# Mutations in an antibody Fv modelled against SecB

The binder covered a surface of the protein-export protein SecB made up of a strand, a short loop leading into a helix, and a long helix near the C-terminus. The structures and binding effects described here, however plausible, were computed rather than measured.

Target sequence: MSENETPVENAEQEANQQPQAGFAMEKVYVKDASFESPNSPIVFTKAWQPKVKMDLNTKHTVIESEVHEVAVTITLTVSVEDMTAYIVEVQQAGIFRIVGLEGVQYHHAVGAVCPNLLFPYLRESIDNIVVKGGFQPVMLAPINFDAMFAQAMAKKQQQEQEAASAEAAESTVQ

Starting Fv: VH: EVQLVESGGGLVQPGGSLRLSCAASGFDIKYDFIHWVRQAPGKGLEWVAYIFPAIIFMSYADSVKGRFTISADTSKNTAYLQMNSLRAEDTAVYYCAREDDIDGTGLAYWGQGTLVTVSS VL: DIQMTQSPSSLSASVGDRVTITCRASQSIDNYFAWYQQKPGKAPKLLIYSADKLQSGVPSRFSGSRSGTDFTLTISSLQPEDFATYYCQQSYYTPWTFGQGTKVEIK

Modelled complex:
């Protein structure tokens, strides 16, 4: 079963014969945004060869049984010649209606599908703010949250198999 | 052997803060769901939060949203629960736990717990 | 939130008795359900996962079953070490929620 497919806006295709599975993004909003440029104007005299440090997190809150807030926060710390050019942080949130997803599909929805949908908005907000700060847009590379989720789950399964093998060996010794 | 060891509990006044630690061994917390579950004295179990560090994903119960922050330091194989604006109803034994190895429908691995007491 | 209603709140039983504890979910949760045992001063111990699957190291006298949103833990022949409090729990949606517990005491 492919976990890369999302039931977003296509859930009604099967509505008449099955429990209503559904996924919809109902609202998108910036929850928090900040920008600082601690070394302006001196930083503008430097050769622009930026080093970018990115910190990312996702927060999820159940508002009602079918209504979820997912918020993705990216903090960029950008430096040139070991001098901080700027620090920008944006928390991009959305409200999602999630119905009839369970287990791994539910975790995939909130942990990968929702962040994937929010990321283009977040990327645009970061570049907009950065340009207003007098710097070139960062143009963040795409983040494939589906691939990150799939890779993480595969690693989890691998370490569980290794633990099971070690436990079996200990049991046979006793 | 999978082990989880909580620490950082203690007595704190209402409005105060504490940070709990969950030191893990026998597995890499980066690739697992790490939960906090609490139990008030003489009461039942209440789920608090979880983190999946590999994708830096967190989820919280409504009762602690905005006050508690779950985090992880994968280089130390340790999860944390930062508790701010503590209230008397936060008094509980706090457990960290890891999901079962099969399908994650239950919490198979638990620490021994650390007591947090919030009182004047 | 999904409410888990556990019954009874307590029971008294003798060694050798068959004990049954039930738990009802407020909505469909499929097999995303577990049973735990907890003794005073100890962390909970997982007994049953996926509603009816026995966790490794748990004695076979424990079993779980599901009928719709009703879940049952059965201890076929109660042993002295089984006097404890039992909790049900759903893992279908966050927040994960527990039943209020069932205390099994010596008659």
């Amino acid at each position: 079963m492919s976990e890369n497919e999302t039931p977003v806006e296509n859930a009604e295709q099967e509505a008449n014969q099955q429990p209503q599975a559904g996924f919809a993004m109902e609202k998108v909003y910036v929850k928090d945004a900040s920008f600082e440029s601690p070394n302006s104007p001196i930083v503008f005299t430097k050769a622009w060869q930026p080093k970018v440090k990115m910190d990312l997190n996702t927060k999820h809150t159940v508002i009602e049984s079918e209504v979820h807030e997912v918020a993705v926060t990216i903090t960029l710390t950008v430096s040139v010649e070991d001098m901080t050019a700027y620090i920008v942080e944006v928390q991009q949130a959305g409200i999602f209606r999630i119905v009839g997803l369970e287990g791994v599909q539910y975790h995939h929805a909130v942990g990968a599908v929702c962040p994937n949908l929010l990321f283009p908005y977040l990327r645009e907000s970061i570049d907009n703010i950065v340009v207003k700060g007098g710097f070139q847009p960062v143009m963040l590379a795409p983040i494939n949250f589906d691939a990150m989720f799939a890779q993480a789950m595969a690693k989890k399964q691998q370490q569980e198999q290794e633990a099971a093998s070690a436990e079996a060996a200990e049991s046979t010794v006793q | 052997e999978v082990q989880l060891v909580e620490s950082g509990g203690g007595l704190v006044q209402p409005g105060g803060s504490l940070r709990l630690s969950c030191a893990a061994s026998g597995f890499d917390i980066k690739y697992d769901f790490i939960h906090w579950v609490r139990q008030a004295p003489g009461k039942g179990l209440e789920w608090v939060a979880y983190i999946f560090p590999a994708i830096i994903f967190m989820s919280y119960a409504d009762s602690v949203k905005g006050r508690f922050t779950i985090s992880a330091d994968t280089s130390k194989n340790t999860a944390y629960l930062q508790m701010n604006s503590l209230r008397a109803e936060d008094t509980a034994v706090y457990y960290c736990a890891r999901e079962d190895d099969i399908d994650g429908t239950g919490l198979a691995y638990w620490g021994q717990g650390t007591l947090v007491t919030v009182s004047s | 939130d999904i409410q888990m209603t556990q019954s009874p709140s307590s029971l008294s039983a003798s060694v050798g008795d068959r004990v049954t504890i039930t738990c009802r979910a407020s909505q469909s949760i499929d097999n995303y359900f577990a049973w735990y045992q907890q003794k005073p001063g100890k962390a909970p111990k997982l007994l049953i996962y996926s509603a009816d699957k026995l966790q490794s190291g748990v004695p076979s006298r424990f079993s779980g079953s599901r009928s719709g949103t009703d879940f049952t833990l059965t201890i076929s022949s109660l042993q002295p070490e089984d006097f404890a409090t039992y909790y049900c729990q759903q893992s279908y949606y966050t927040p994960w929620t527990f039943g209020q517990g069932t205390k099994v005491e010596i008659k």

The prefixes H: and L: mark the binder's heavy and light chains, each numbered sequentially, and unprefixed residues belong to SecB. Each step was compared with the template, the best design up to that point.

Step 1. Mutating Y to F at position H:31 and I to W at H:55 made the modelled interface deteriorate sharply. H:Y31, in CDR-H1, had rested against A152, K155 and K156 on the long helix, and H:I55, in CDR-H2, against G111, M148 and F149. The variant could not be placed reliably, so the lost hydroxyl, the bulky indole or both may have been responsible.

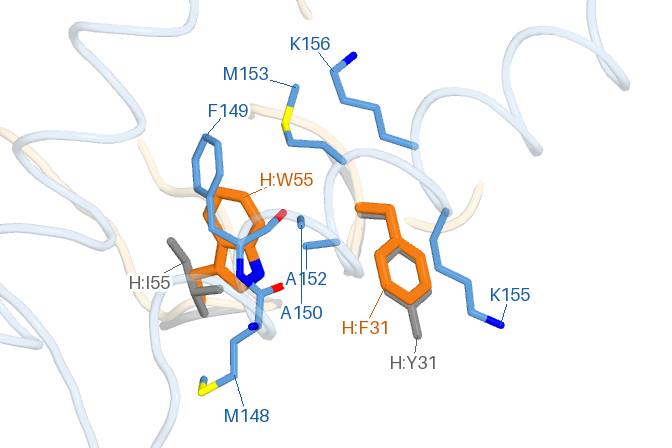
Y to F at H:31 and I to W at H:55, overlaid on the earlier pose near M148, F149, A152 and K156, with old side chains gray, new ones orange and target residues blue. In every panel, a dashed line is a polar contact in that particular model; only those that persist from model to model count as bonds in the text.

Step 2. With Y to V at position H:31 alone, the modelled interface deteriorated greatly, and no dependable pose emerged. A short, branched valine probably could not cover the same stretch of helix as tyrosine.

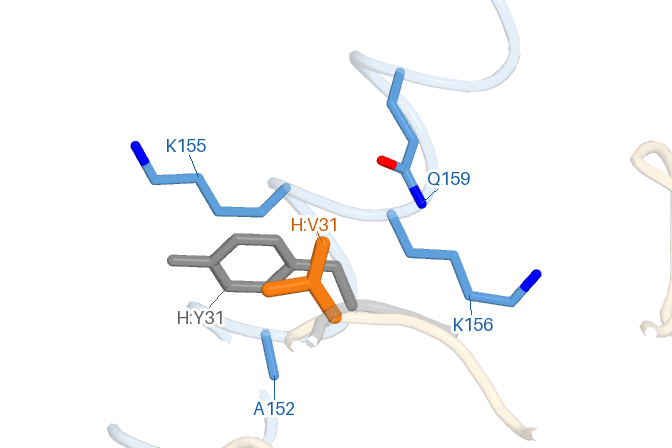
Y to V at H:31, overlaid on the earlier pose beside A152, K155 and K156.

Step 3. The mutations I to M at position H:55 and D to K at L:30 improved the modelled interface, and the variant became the template. The flexible methionine kept M148 and F149 and reached F145 in place of G111. In CDR-L1, L:D30 had been near the like-charged E102, whereas lysine packed against it and formed a salt bridge. Either mutation could have supplied the gain, which came although H:Y50 lost its hydrogen bond and packing with H107, and L:P95 left V62.

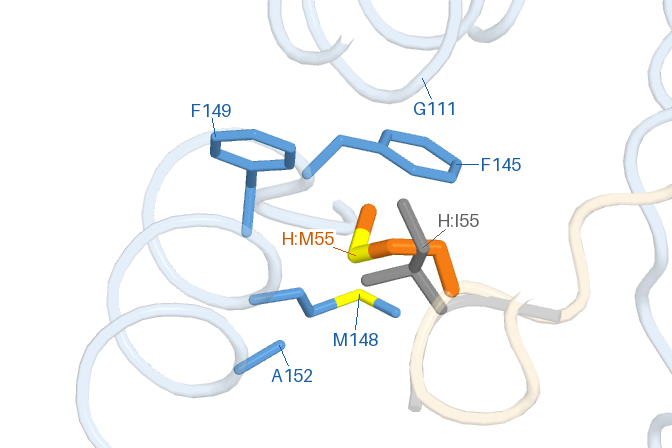
I to M at H:55, with G111, F145, M148 and F149.

Step 4. On the new template, Y to V at position H:31 caused the modelled interface to deteriorate. Valine still touched K155 and K156 but missed A152, suggesting that it was too short. Elsewhere, H:Y50 regained its contacts with H107 and H:F33 reached M153, without making up the loss.

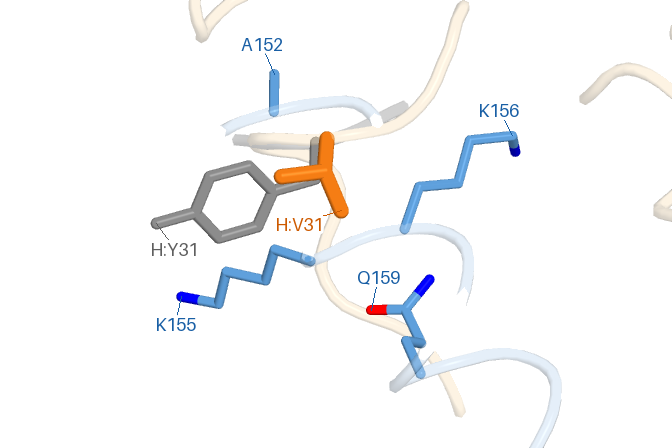
Y to V at H:31, with A152, K155 and K156.

Step 5. Y to F at position L:93, in CDR-L3, led to a deterioration of the modelled interface. Both rings packed against Y106, so the contacts did not explain why removing the hydroxyl mattered.

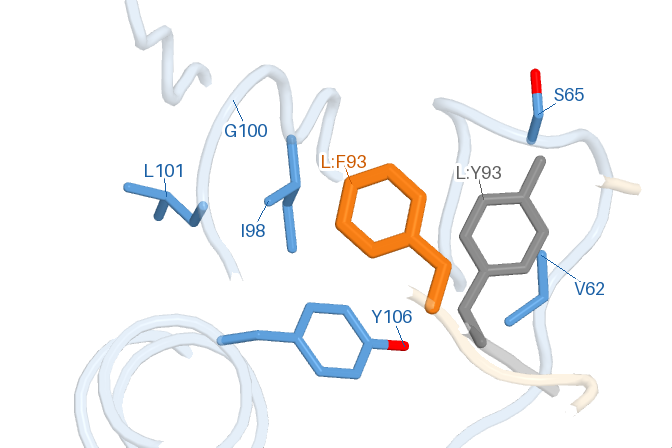
Y to F at L:93, with V62, S65 and Y106.

Step 6. After Y to F at position H:31 alone, the modelled interface deteriorated severely, leaving the pose uncertain. A ring alone apparently could not replace tyrosine beside K155 and K156. The hydroxyl may suit these polar surroundings, although it had shown no hydrogen bond to SecB, and the contacts did not explain why phenylalanine fared so poorly.

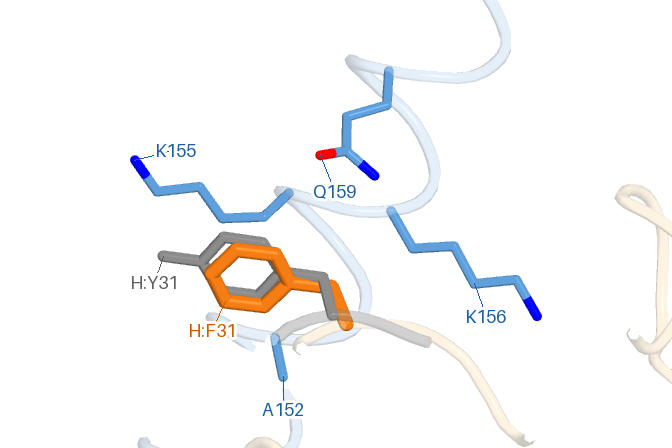
Y to F at H:31, with A152, K155 and K156.

Step 7. Combining M to W at position H:55 with K to H at L:30 brought a large deterioration of the modelled interface. No trustworthy pose was obtained. A rigid indole may have crowded F145, M148 and F149, while the shorter, mostly neutral histidine would be a poor salt-bridge partner for E102.

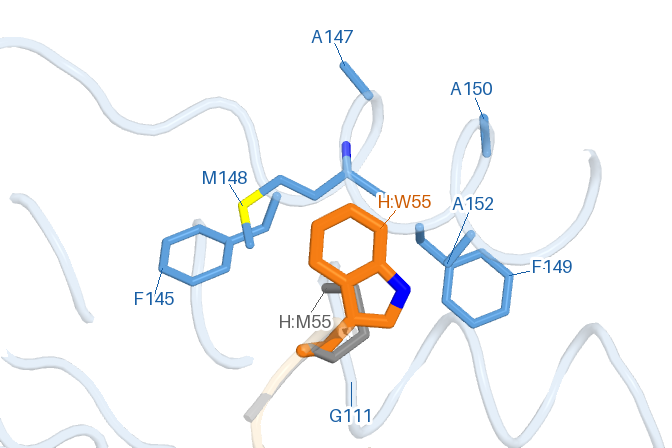
M to W at H:55, overlaid on the earlier pose near F145, M148 and F149.

Step 8. When Y to F at position H:31 was paired with I to L at H:56, the modelled interface deteriorated markedly and the binder's placement was unclear. H:I56, in CDR-H2, had packed against L56 and N57 and shared a backbone hydrogen bond with T58. Because the H:31 mutation had been very damaging alone, little could be concluded about leucine.

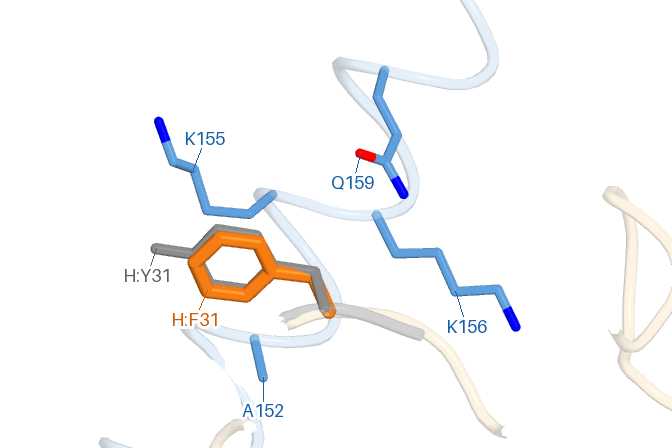
Y to F at H:31, beside A152, K155, K156 and Q159.

Step 9. S to L at position H:59, in CDR-H2, made the modelled interface deteriorate steeply, with no credible pose. Serine had hydrogen-bonded to the backbone of H60. Leucine's side chain cannot do so and may also have been too large beside the strand.

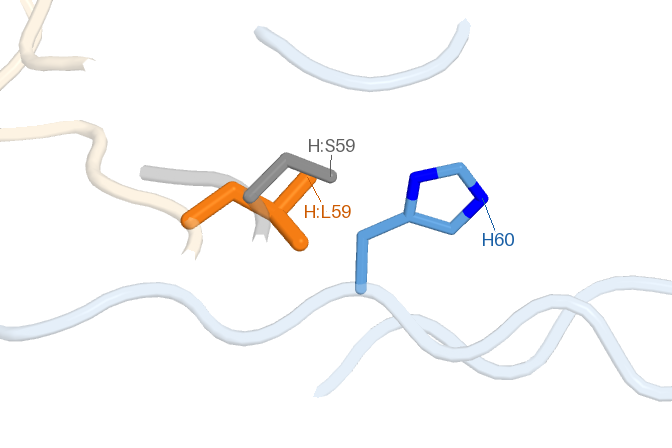
S to L at H:59, next to H60.

Step 10. With F to L at position H:52 and Y to V at L:93, the modelled interface deteriorated substantially. H:F52, in CDR-H2, had lain against F149, A152 and M153, and L:Y93 against Y106. Each mutation removed a ring from an aromatic neighbour, but their effects could not be separated and the pose was unresolved.

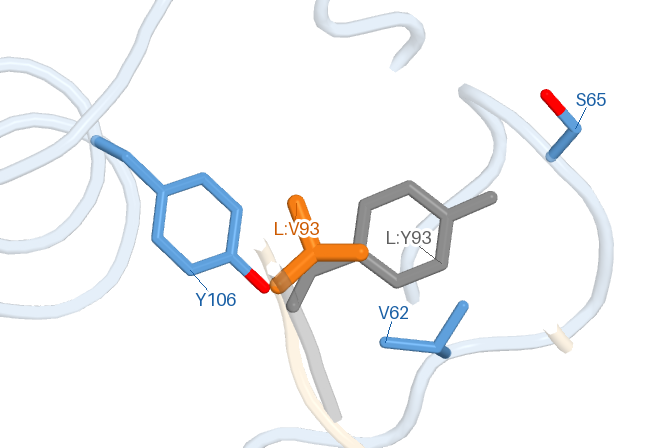
Y to V at L:93, with V62, S65 and Y106.

Step 11. Mutating D to N at position H:28 and M to I at H:58 also produced a large deterioration of the modelled interface, without a reliable pose. H:D28, in CDR-H1, had made a backbone hydrogen bond to Q159. H:M58, in CDR-H2, had touched N57 and paired its backbone with T58 and H60. Backbone bonds can survive substitution, so the cause was unclear, though a branched isoleucine might have disturbed the strand pairing.

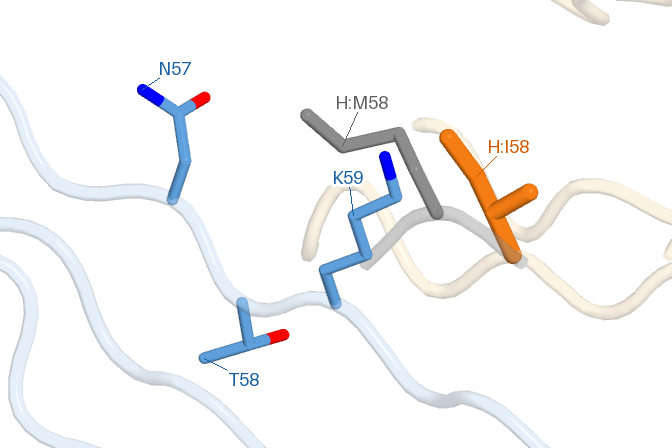
M to I at H:58, with N57, T58 and K59.

Step 12. Under F to Q at position H:57 and S to H at H:59, the modelled interface deteriorated heavily and could not be positioned with confidence. H:F57, in CDR-H2, had sat between the strand (T58, H60) and the adjacent helix (V110, G111). Glutamine may have been too polar there, or histidine, like leucine earlier, too large to replace serine.

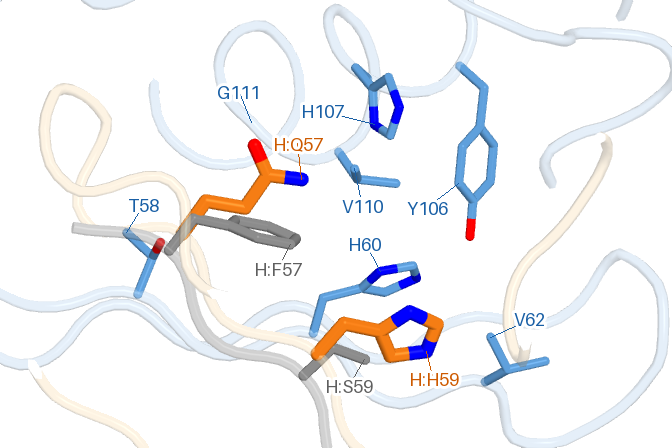
F to Q at H:57 and S to H at H:59, with T58, H60, V110 and G111.

Step 13. The pair Y to E at position H:31 and Y to H at L:32 made the modelled interface deteriorate sharply, again leaving no firm pose. L:Y32, in CDR-L1, had packed against E102 and G103 and hydrogen-bonded to the G103 backbone, which histidine might not reach. Any attraction between the new glutamate and K155 or K156 was evidently insufficient to rescue the pair.

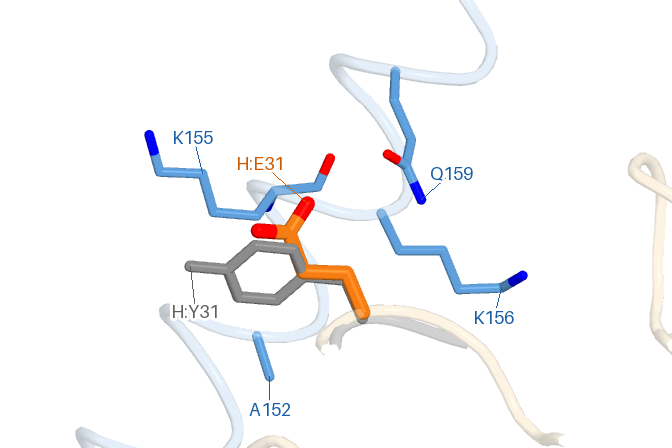
Y to E at H:31, overlaid on the earlier pose beside A152, K155 and K156.

Step 14. I to F at position H:56 improved the modelled interface and was carried into the template. Phenylalanine kept the packing with L56 and the backbone bond to T58, while exchanging N57 for M148. The larger ring probably helped by bridging nonpolar side chains on the strand and the long helix.

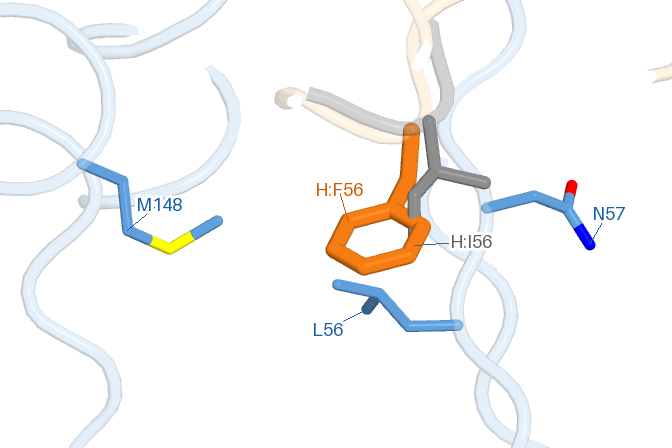
I to F at H:56, with L56, N57 and M148.

Step 15. With F to L at position H:57 and D to S at H:100, the modelled interface improved, and both mutations were kept. Leucine retained T58, V110 and G111 but lost H60. H:100, in CDR-H3, only grazed E160 before and after, though serine removed a negative charge from its vicinity. Elsewhere, K156 gained a salt bridge with H:E99 and packing with H:D32, and H:M58 reached K59. The contacts of H:Y31 with K156, H:D32 with Q159 and H:D101 with E160 were lost. Neither mutation could be credited separately.

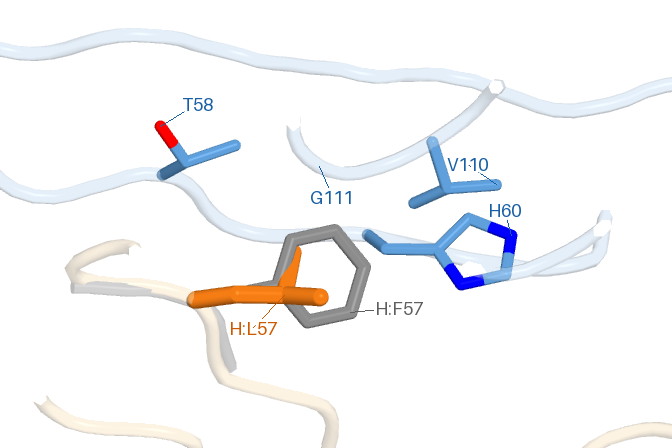
F to L at H:57, with T58, H60, V110 and G111.

The step 15 design was the best overall, carrying H:M55, H:F56, H:L57, H:S100 and L:K30. Its modelled interface was confidently placed and greatly improved over the start.

Final Fv: VH: EVQLVESGGGLVQPGGSLRLSCAASGFDIKYDFIHWVRQAPGKGLEWVAYIFPAMFLMSYADSVKGRFTISADTSKNTAYLQMNSLRAEDTAVYYCARESDIDGTGLAYWGQGTLVTVSS VL: DIQMTQSPSSLSASVGDRVTITCRASQSIKNYFAWYQQKPGKAPKLLIYSADKLQSGVPSRFSGSRSGTDFTLTISSLQPEDFATYYCQQSYYTPWTFGQGTKVEIK

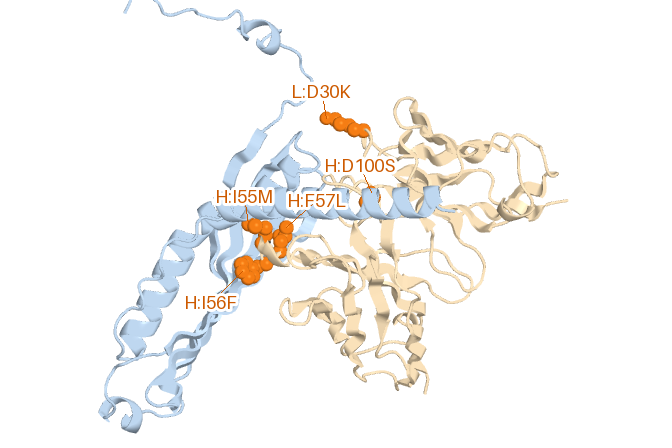
The final complex, with SecB pale blue, the binder pale orange and side chains that differ from the start as orange spheres.

Against this surface, the predictions favored a CDR-H2 that paired its backbone with T58 and H60 and presented nonpolar side chains to the strand and helices. These were phenylalanine at H:52 near F149 and M153, flexible methionine at H:55 near F145, phenylalanine at H:56 between L56 and M148, and leucine at H:57 near V110. Complementary charges accompanied them, with L:K30 facing E102, and H:D32 and H:E99 facing K156.

Single mutations most directly supported the ring at H:56, the tyrosines at H:31 and L:93, and the small, hydrogen-bonding serine at H:59. The predictions argued against removing those hydroxyl groups. More tentatively, since the evidence came from paired mutations, they disfavored tryptophan at H:55, a polar residue at H:57, replacing L:Y32, and an acidic side chain opposite E102.